Editing a minibinder against a CdiI immunity protein

The target was a CdiI immunity protein domain-containing protein from Pseudomonadota.

Target sequence: MRNDPAYLASLGELATLKNAIGAWFHQDAYLDFASDEDVWDDMFAGHDSEARQLLMAQIAALLQRSDDAIVGLWNSQAHSHTFASGAEARHFFGSMLEYFYGRGHVA

Starting binder sequence: EEEEEEEEEEEEEEELESFLINIIVLLAMLIVAIQEILEEAAEGGAGPGDIEEVLEEILEAIEEYLEMIIEEIEEYEEELRQ

A model of the two together, with the target as the first chain:
Amino acid sequence: MRNDPAYLASLGELATLKNAIGAWFHQDAYLDFASDEDVWDDMFAGHDSEARQLLMAQIAALLQRSDDAIVGLWNSQAHSHTFASGAEARHFFGSMLEYFYGRGHVA
Amino acid sequence: EEEEEEEEEEEEEEELESFLINIIVLLAMLIVAIQEILEEAAEGGAGPGDIEEVLEEILEAIEEYLEMIIEEIEEYEEELRQ
């Protein structure tokens, strides 16, 4: 297990995930990308192997939180759109996690 | 010699950490799959007669993710032998 205090703190704060959402889901994201999967491809490519693992772990950790926490994280960081319900947010993050997992094992 | 041992320990820790993260990710994905099955059933007004269908769908999701977990375990065991 990594015992770096900064690494452990980033898992609890979801810092890697928050930064990625803010950077990739900016207000013009869907002018540059045709679909969620195109954004996710660019996001995955923009992180090295260690950062990809952190990102996936943080999505997994987020999915264990309440609906309000998940929606709140997305709506506070993303500028492309908002989610109206926990179900929508959970589906989005679940789909993103599944996509990243498949990409990590293909590549 | 002491440097070489330290590098081997770091590599083993990284492999274990990666393996554990992958297992956590698969479990999170399974939980989401089950939540979606339950949400869909609730939206359809599932009654007692529909419980068997819901349980069957959940069982299928568990079987799928269990297979993926077993594959991760096999990959990890392979890495330990190298």

All structures and effects on binding described here are a prediction model's presumably reasonable guesses, and none was measured.

In round 1, the predicted outcome of the binder edits E13D, E17D and L20F was a loss of binding. Of these first-helix positions, only 17 had steady target contacts. E17 had rested against target R2, formed a salt bridge with it and hydrogen-bonded to target Y7. The shorter aspartate kept the salt bridge but lay against target M1 and lost the bond to Y7, so reach may have mattered. The starting design remained the baseline.

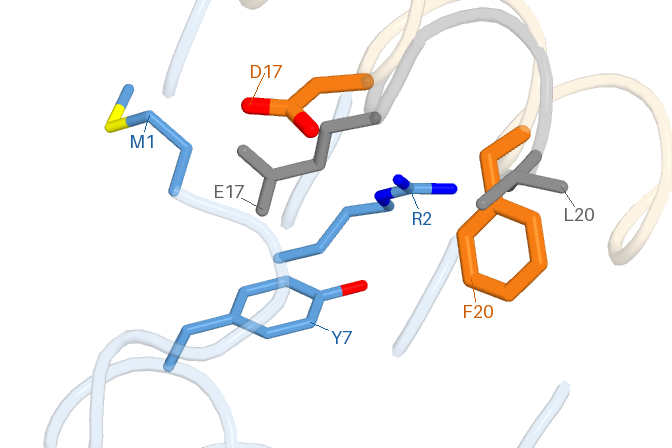
Binder edits E17D and L20F with target M1, R2 and Y7, showing old side chains in gray, new ones in orange and target residues in blue. These views use one predicted model apiece and draw its polar contacts as dashes; the description keeps to bonds found in a majority of the models.

In round 2, the E13K, L20F and L26F variant was predicted to engage the target far less strongly than the baseline did. Binder L26 had lain against target Y101, while the other two positions had no lasting partner. The variant could not be placed reliably on the target. A rigid phenyl ring may fit beside that tyrosine less easily than leucine does.

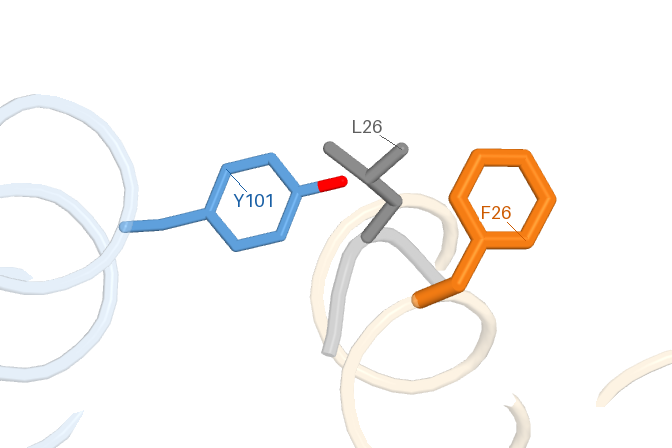
Binder edit L26F beside target Y101.

The modelled interface after I21R, A28P and E72T, in round 3, was plausibly far less stable, and no dependable pose emerged. Binder I21 had only grazed target Q53 and A57, but A28 had sat against target A60, and E72, on the second helix, had hydrogen-bonded to target Y101 and H105. Proline tends to disrupt helices and threonine lacks glutamate's reach, so either could have contributed.

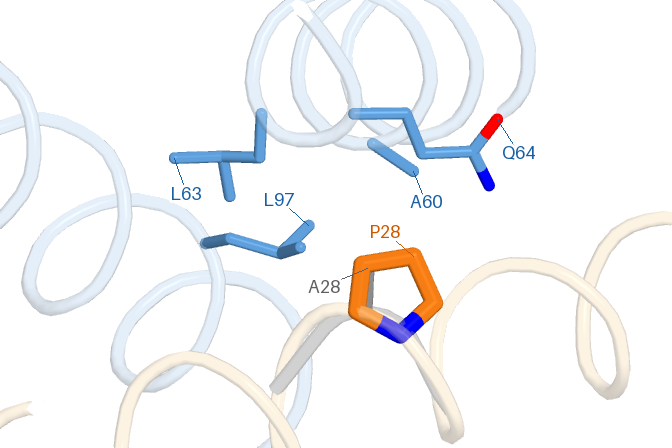
Binder edit A28P with target A60, L63, Q64 and L97.

In round 4, the computed outcome of V25A, M29I and E39N was a gain in binding. Binder V25 had contacted target M56, L97 and Y101, whereas alanine kept only L97. Binder I29 retained methionine's contacts with target L97 and E98 but gave up Y101. Position 39 still skimmed target A87, and binder E36 gained packing against target H91. More compact side chains may have let the helix settle better, although no edit was tested alone. This variant became the baseline.

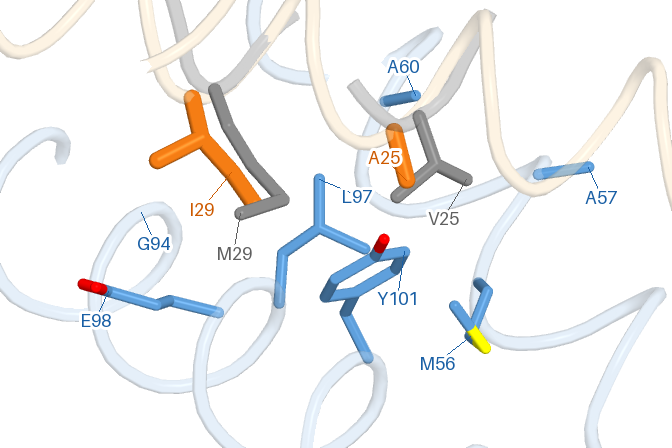
Binder edits M29I and V25A with target residues including M56, L97, E98 and Y101.

The L26F, M68L and E72Q variant of round 5 was expected to engage the target much less strongly than the baseline did. All three binder positions had bordered target Y101: L26 through packing, M68 through a glancing contact and E72 through packing and a hydrogen bond. No trustworthy arrangement was found, perhaps because so much changed around one tyrosine.

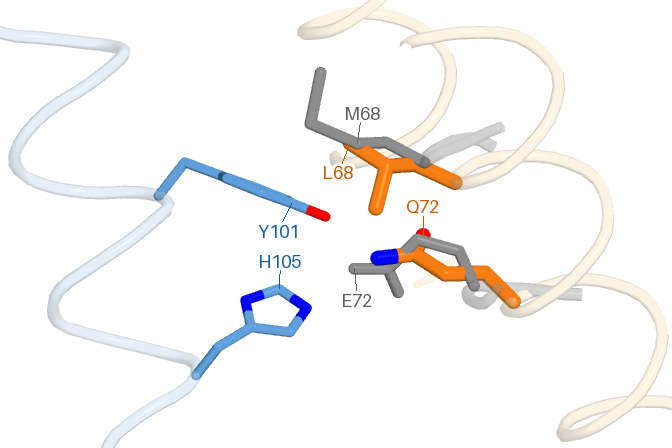
Binder edits E72Q and M68L, overlaid on the earlier pose, with target Y101 and H105.

After I21V, E36D and E64K in round 6, the modelled interface was plausibly more stable. Binder position 21 shifted its packing from target Q53 to A57, and D36 preserved both the hydrogen bond and the packing with target H91. Binder E64 had lacked a steady partner, but lysine formed a salt bridge with target E98, a likely benefit of reversing the charge near an acid. Binder Y65 also gained a hydrogen bond to E98, and V32 settled against target G94. All three edits were carried into the new baseline.

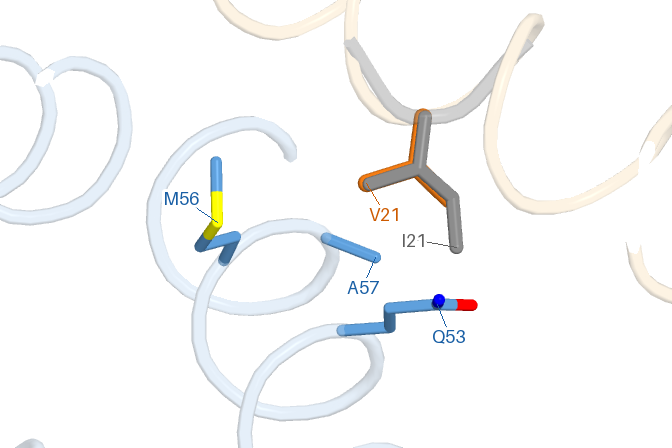
Binder edit I21V with target Q53, M56 and A57.

In round 7, the predicted outcome of V21G, L26F and E75Q was a large loss of binding. Glycine, which has no side chain and favors helices poorly, gave up valine's contact with target A57. Binder F26 still met target Y101, but binder E72 no longer packed against that ring, and position 75 lost its faint touch on target H105. The damage may have been shared between the two sites.

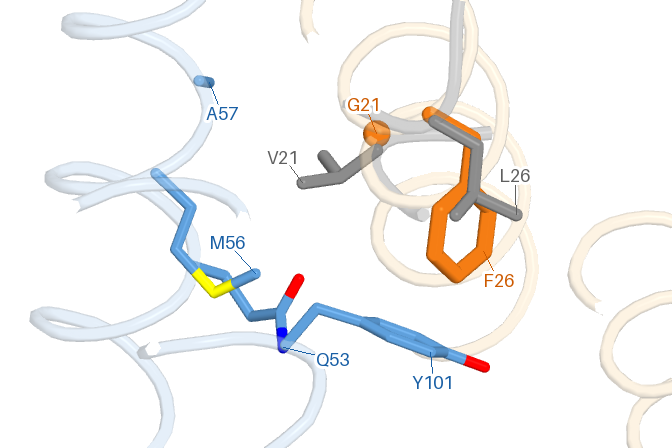
Binder edits V21G and L26F with target Q53, M56, A57 and Y101.

The E10L, I23V and I31Q variant of round 8 was predicted to engage the target about as strongly as the baseline did. Binder positions 10 and 23 had no steady contacts before or after. I31 had merely brushed target Q64, and glutamine hydrogen-bonded to it. Such a bond can replace similar bonds to water, which may explain the lack of benefit. The edits were not kept.

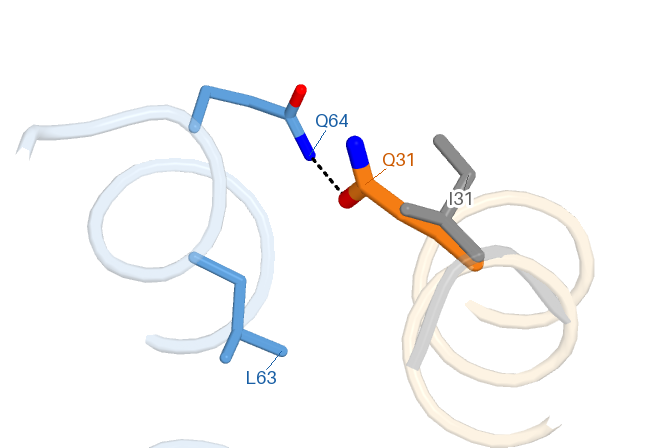
Binder edit I31Q with target L63 and Q64.

The computed interface after I31Q, L55M and E72D, in round 9, was plausibly as stable as before. Binder Q31 again bonded to target Q64, and position 55 stayed out of contact. D72 held both hydrogen bonds to target Y101 and H105 but lost the packing against H105, while binder Y65 gained packing against target E98. A shorter acid therefore seemed tolerable at 72. The baseline was unchanged.

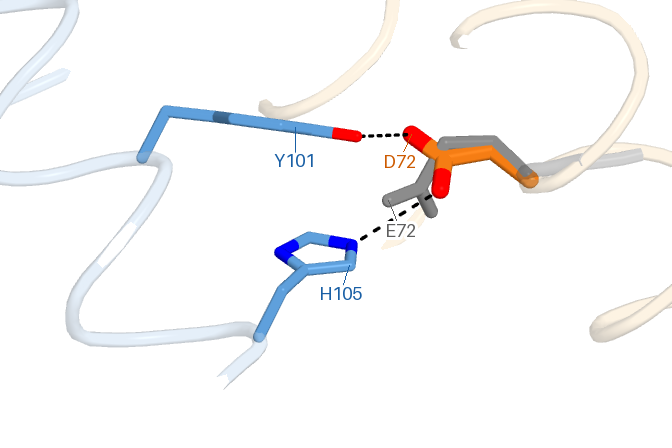
Binder edit E72D with target Y101 and H105, the old binder overlaid on the new pose.

In round 10, the expected outcome of L26I, I29L and Q35K was a large loss of binding. Binder I26 still met target Y101, and L29 added target G94 to its contacts with L97 and E98. However, where Q35 had lightly touched target R90, lysine pressed a positive charge against that arginine. Binder D36 also lost its packing against target H91, and Y65 its hydrogen bond to target E98. Repulsion and these neighboring losses probably outweighed the added packing.

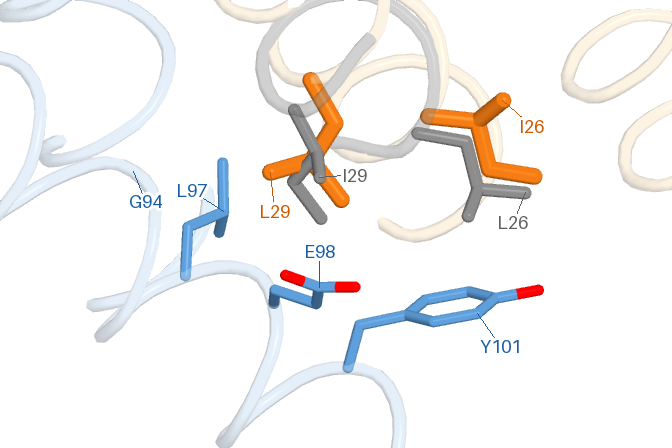
Binder edits I29L and L26I with target G94, L97, E98 and Y101.

In round 11, the I31L, Y65E and E72K variant was computed to engage the target far less strongly than the baseline did, and its placement was uncertain. Binder I31 had hardly reached target Q64. Y65E put an acid where a hydrogen-bond donor had faced target E98, and E72K removed the acceptor serving target Y101 and H105. Both were plausible chemical mismatches.

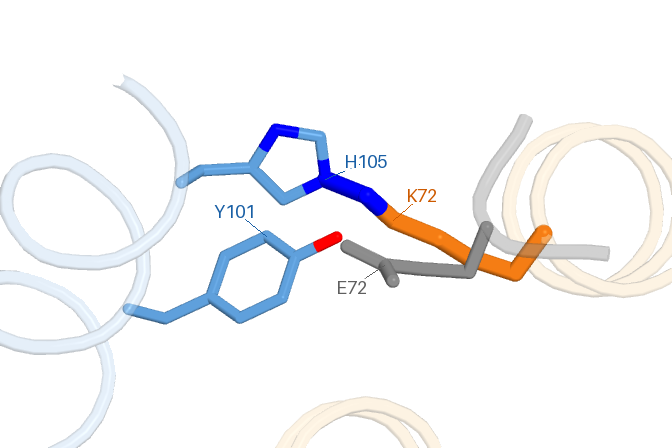
Binder edit E72K with target Y101 and H105.

After V21I, A25I and I29V in round 12, the predicted interface was plausibly about as stable as before. Binder position 21 moved from target A57 back to Q53, I25 reached target M56 and Y101 as well as L97, and V29 kept target L97 and E98. Binder E17 also gained a salt bridge to target R2. This stretch apparently accepted several combinations of small and branched side chains, but the extra contacts brought no advantage, and the baseline stood.

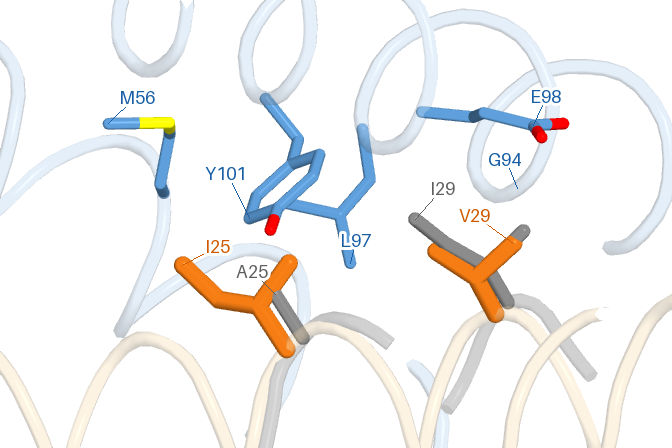
Binder edits I29V and A25I with target M56, G94, L97, E98 and Y101.

In round 13, the modelled outcome of S18A, V21L and I29L was a large loss of binding. Binder position 18 still grazed target Q53, L21 contacted both Q53 and A57, and L29 kept target L97 and E98. These contacts did little to explain the drop. As in round 10, however, I29L coincided with loss of the hydrogen bond from binder Y65 to target E98, suggesting that leucine's shape disturbed that pairing.

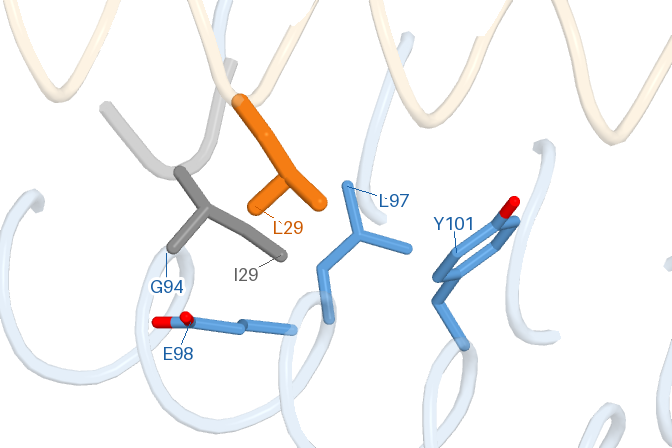
Binder edit I29L with target G94, L97, E98 and Y101.

The S18Q, A25Y and K64Q variant of round 14 was predicted to engage the target less strongly than the baseline did. Binder position 18 remained marginal. Where alanine had met only target L97, Y25 also spread across M56, A57, A60 and Y101 and hydrogen-bonded to the target backbone at Q53 and A57. Yet binder A28 lost contact with target A60, and K64Q removed the salt bridge to target E98. The missing charge, or a ring propping the helix away, could have been responsible.

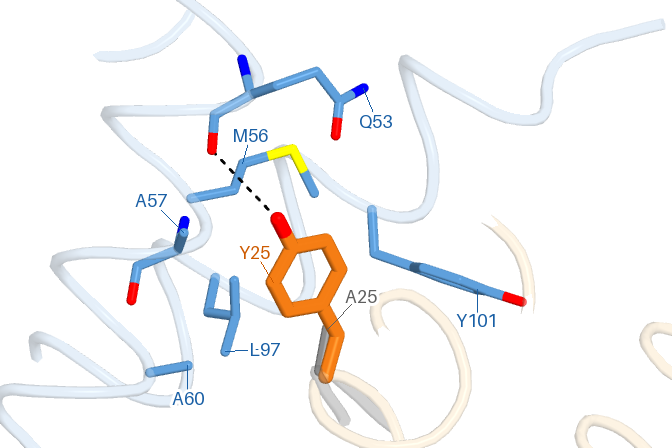
Binder edit A25Y with target Q53, M56, A57, A60, L97 and Y101.

The modelled interface after L26R, A28L and N39Q, in round 15, was plausibly much less stable, with no reliable binding geometry. Arginine brought a charge to the hydrophobic contact with target Y101, and leucine added bulk where alanine had fitted against target A60. Either seemed a likelier cause than the edit at binder N39, which had scarcely reached target A87.

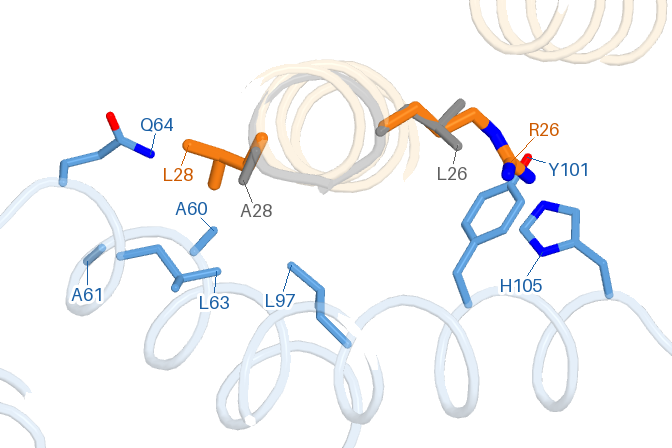
Binder edits A28L and L26R, overlaid on the earlier pose, with target residues including A60, L63, L97 and Y101.

In round 16, the computed outcome of I24S, A28Y and E72Q was a loss of binding. Binder position 24 stayed at the fringe of target A60. Y28 exchanged alanine's contact with A60 for packing against target L63 and Q64 and a hydrogen bond to Q64. Binder Q72 kept its hydrogen bonds but lost the charge and the packing against target H105. Since D72 had shed that packing without evident cost, bulk at 28 or neutrality at 72 was the likelier explanation.

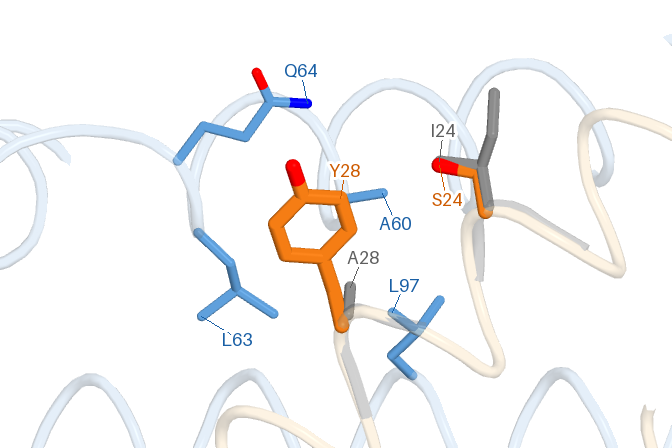
Binder edits A28Y and I24S with target A60, L63, Q64 and L97.

In round 17, the S18E, Y65V and E72R variant was expected to engage the target far less strongly than the baseline did, and it could not be positioned with confidence. Binder S18 had only brushed target Q53. Valine could not supply Y65's hydrogen bond to target E98, and arginine reversed the charge facing target Y101 and H105. As in round 11, the effects at 65 and 72 could not be separated.

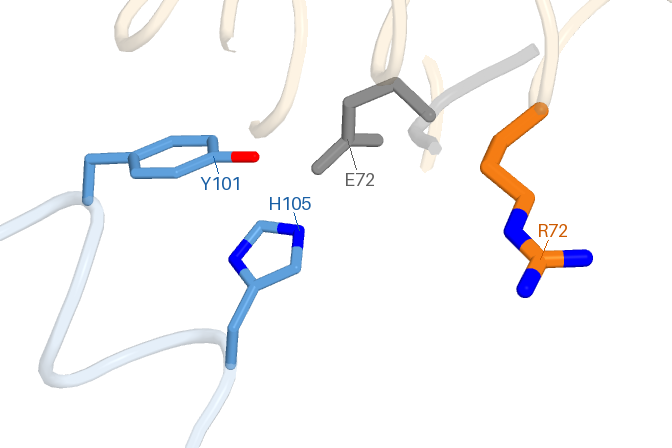
Binder edit E72R, overlaid on the earlier pose, with target Y101 and H105.

After S18N, L26W and E75Q in round 18, the predicted interface was plausibly less stable. Binder positions 18 and 75 remained peripheral. W26 still lay against target Y101, but the surroundings rearranged: binder N22 and A25 gained contacts with that tyrosine, E72 lost both its hydrogen bond and its packing there, and A28 moved from target A60 to L63. The large indole may have shifted how the helices sat.

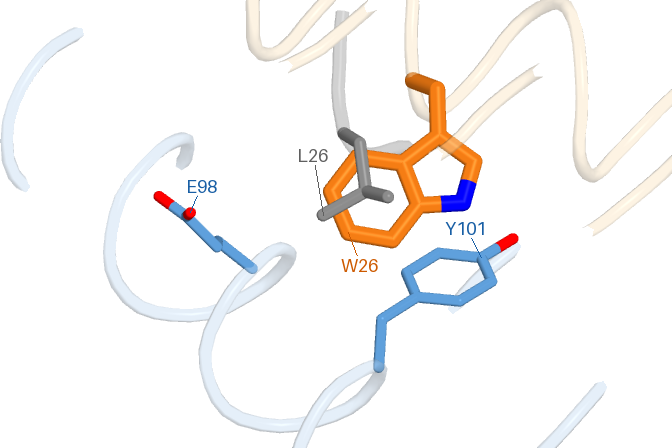
Binder edit L26W with target E98 and Y101.

In round 19, the predicted outcome of V32Q, Q35Y and N39M was a loss of binding. Binder V32 had nestled against target L63 and G94, whereas glutamine leaned on target R90 instead. Y35 went beyond glutamine's light touch to cover target A87 and R90, while M39 still only skimmed A87. The new contacts probably failed to compensate for valine's hydrophobic fit.

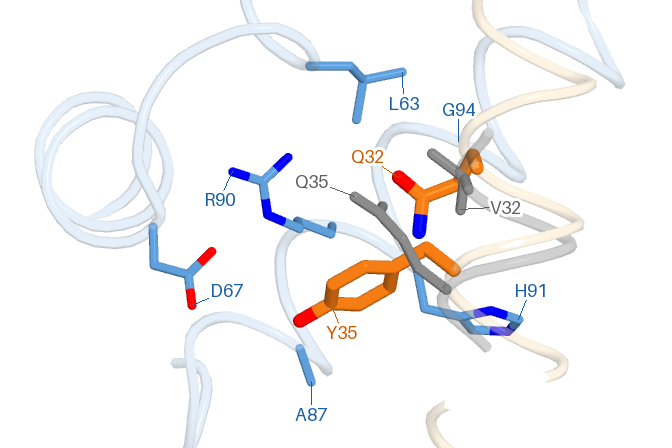
Binder edits V32Q and Q35Y with target residues including L63, A87, R90 and G94.

The best design overall was the baseline established in round 6. It carried I21V, V25A, M29I, E36D, E39N and E64K, had a confidently modelled interface and was predicted to bind better than the starting design.

Final binder sequence: EEEEEEEEEEEEEEELESFLVNIIALLAILIVAIQDILNEAAEGGAGPGDIEEVLEEILEAIEKYLEMIIEEIEEYEEELRQ

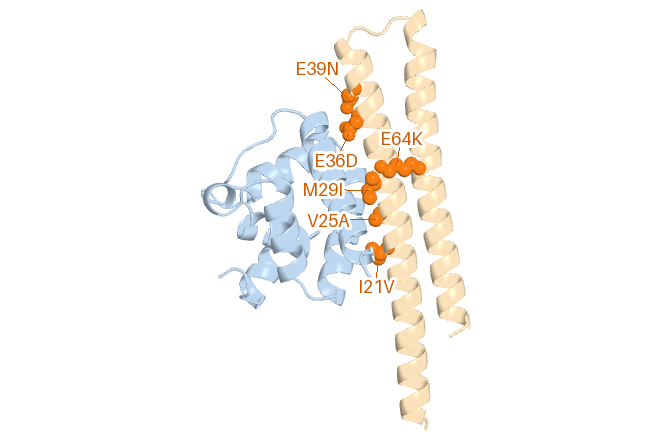
The whole final complex, with the target in pale blue, the binder in pale orange and side chains that differ from the start as orange spheres.

Against this target, the predictions favor a first helix with compact hydrophobic side chains: binder V21 against target A57, A25 against L97, A28 against A60, I29 against L97 and E98, and V32 against L63 and G94. Isoleucine at 21 and 25 with valine at 29 is a comparable combination. Binder N22, L26 and M68 surround target Y101. The favored polar partners are an acid at binder 36 for target H91, lysine at 64 and tyrosine at 65 for target E98, and an acid at 72 for target Y101 and H105.

The predictions disfavor variants with aromatic rings at binder 25 or 26, bulk or proline at 28, glycine or leucine at 21, leucine at 29, glutamine at 32, or a positive charge at 21, 26, 35 or 72. Because the edits always came in groups, these preferences are inferences. Together they favor preserving the close fit and the polar pairings over adding contacts with larger side chains.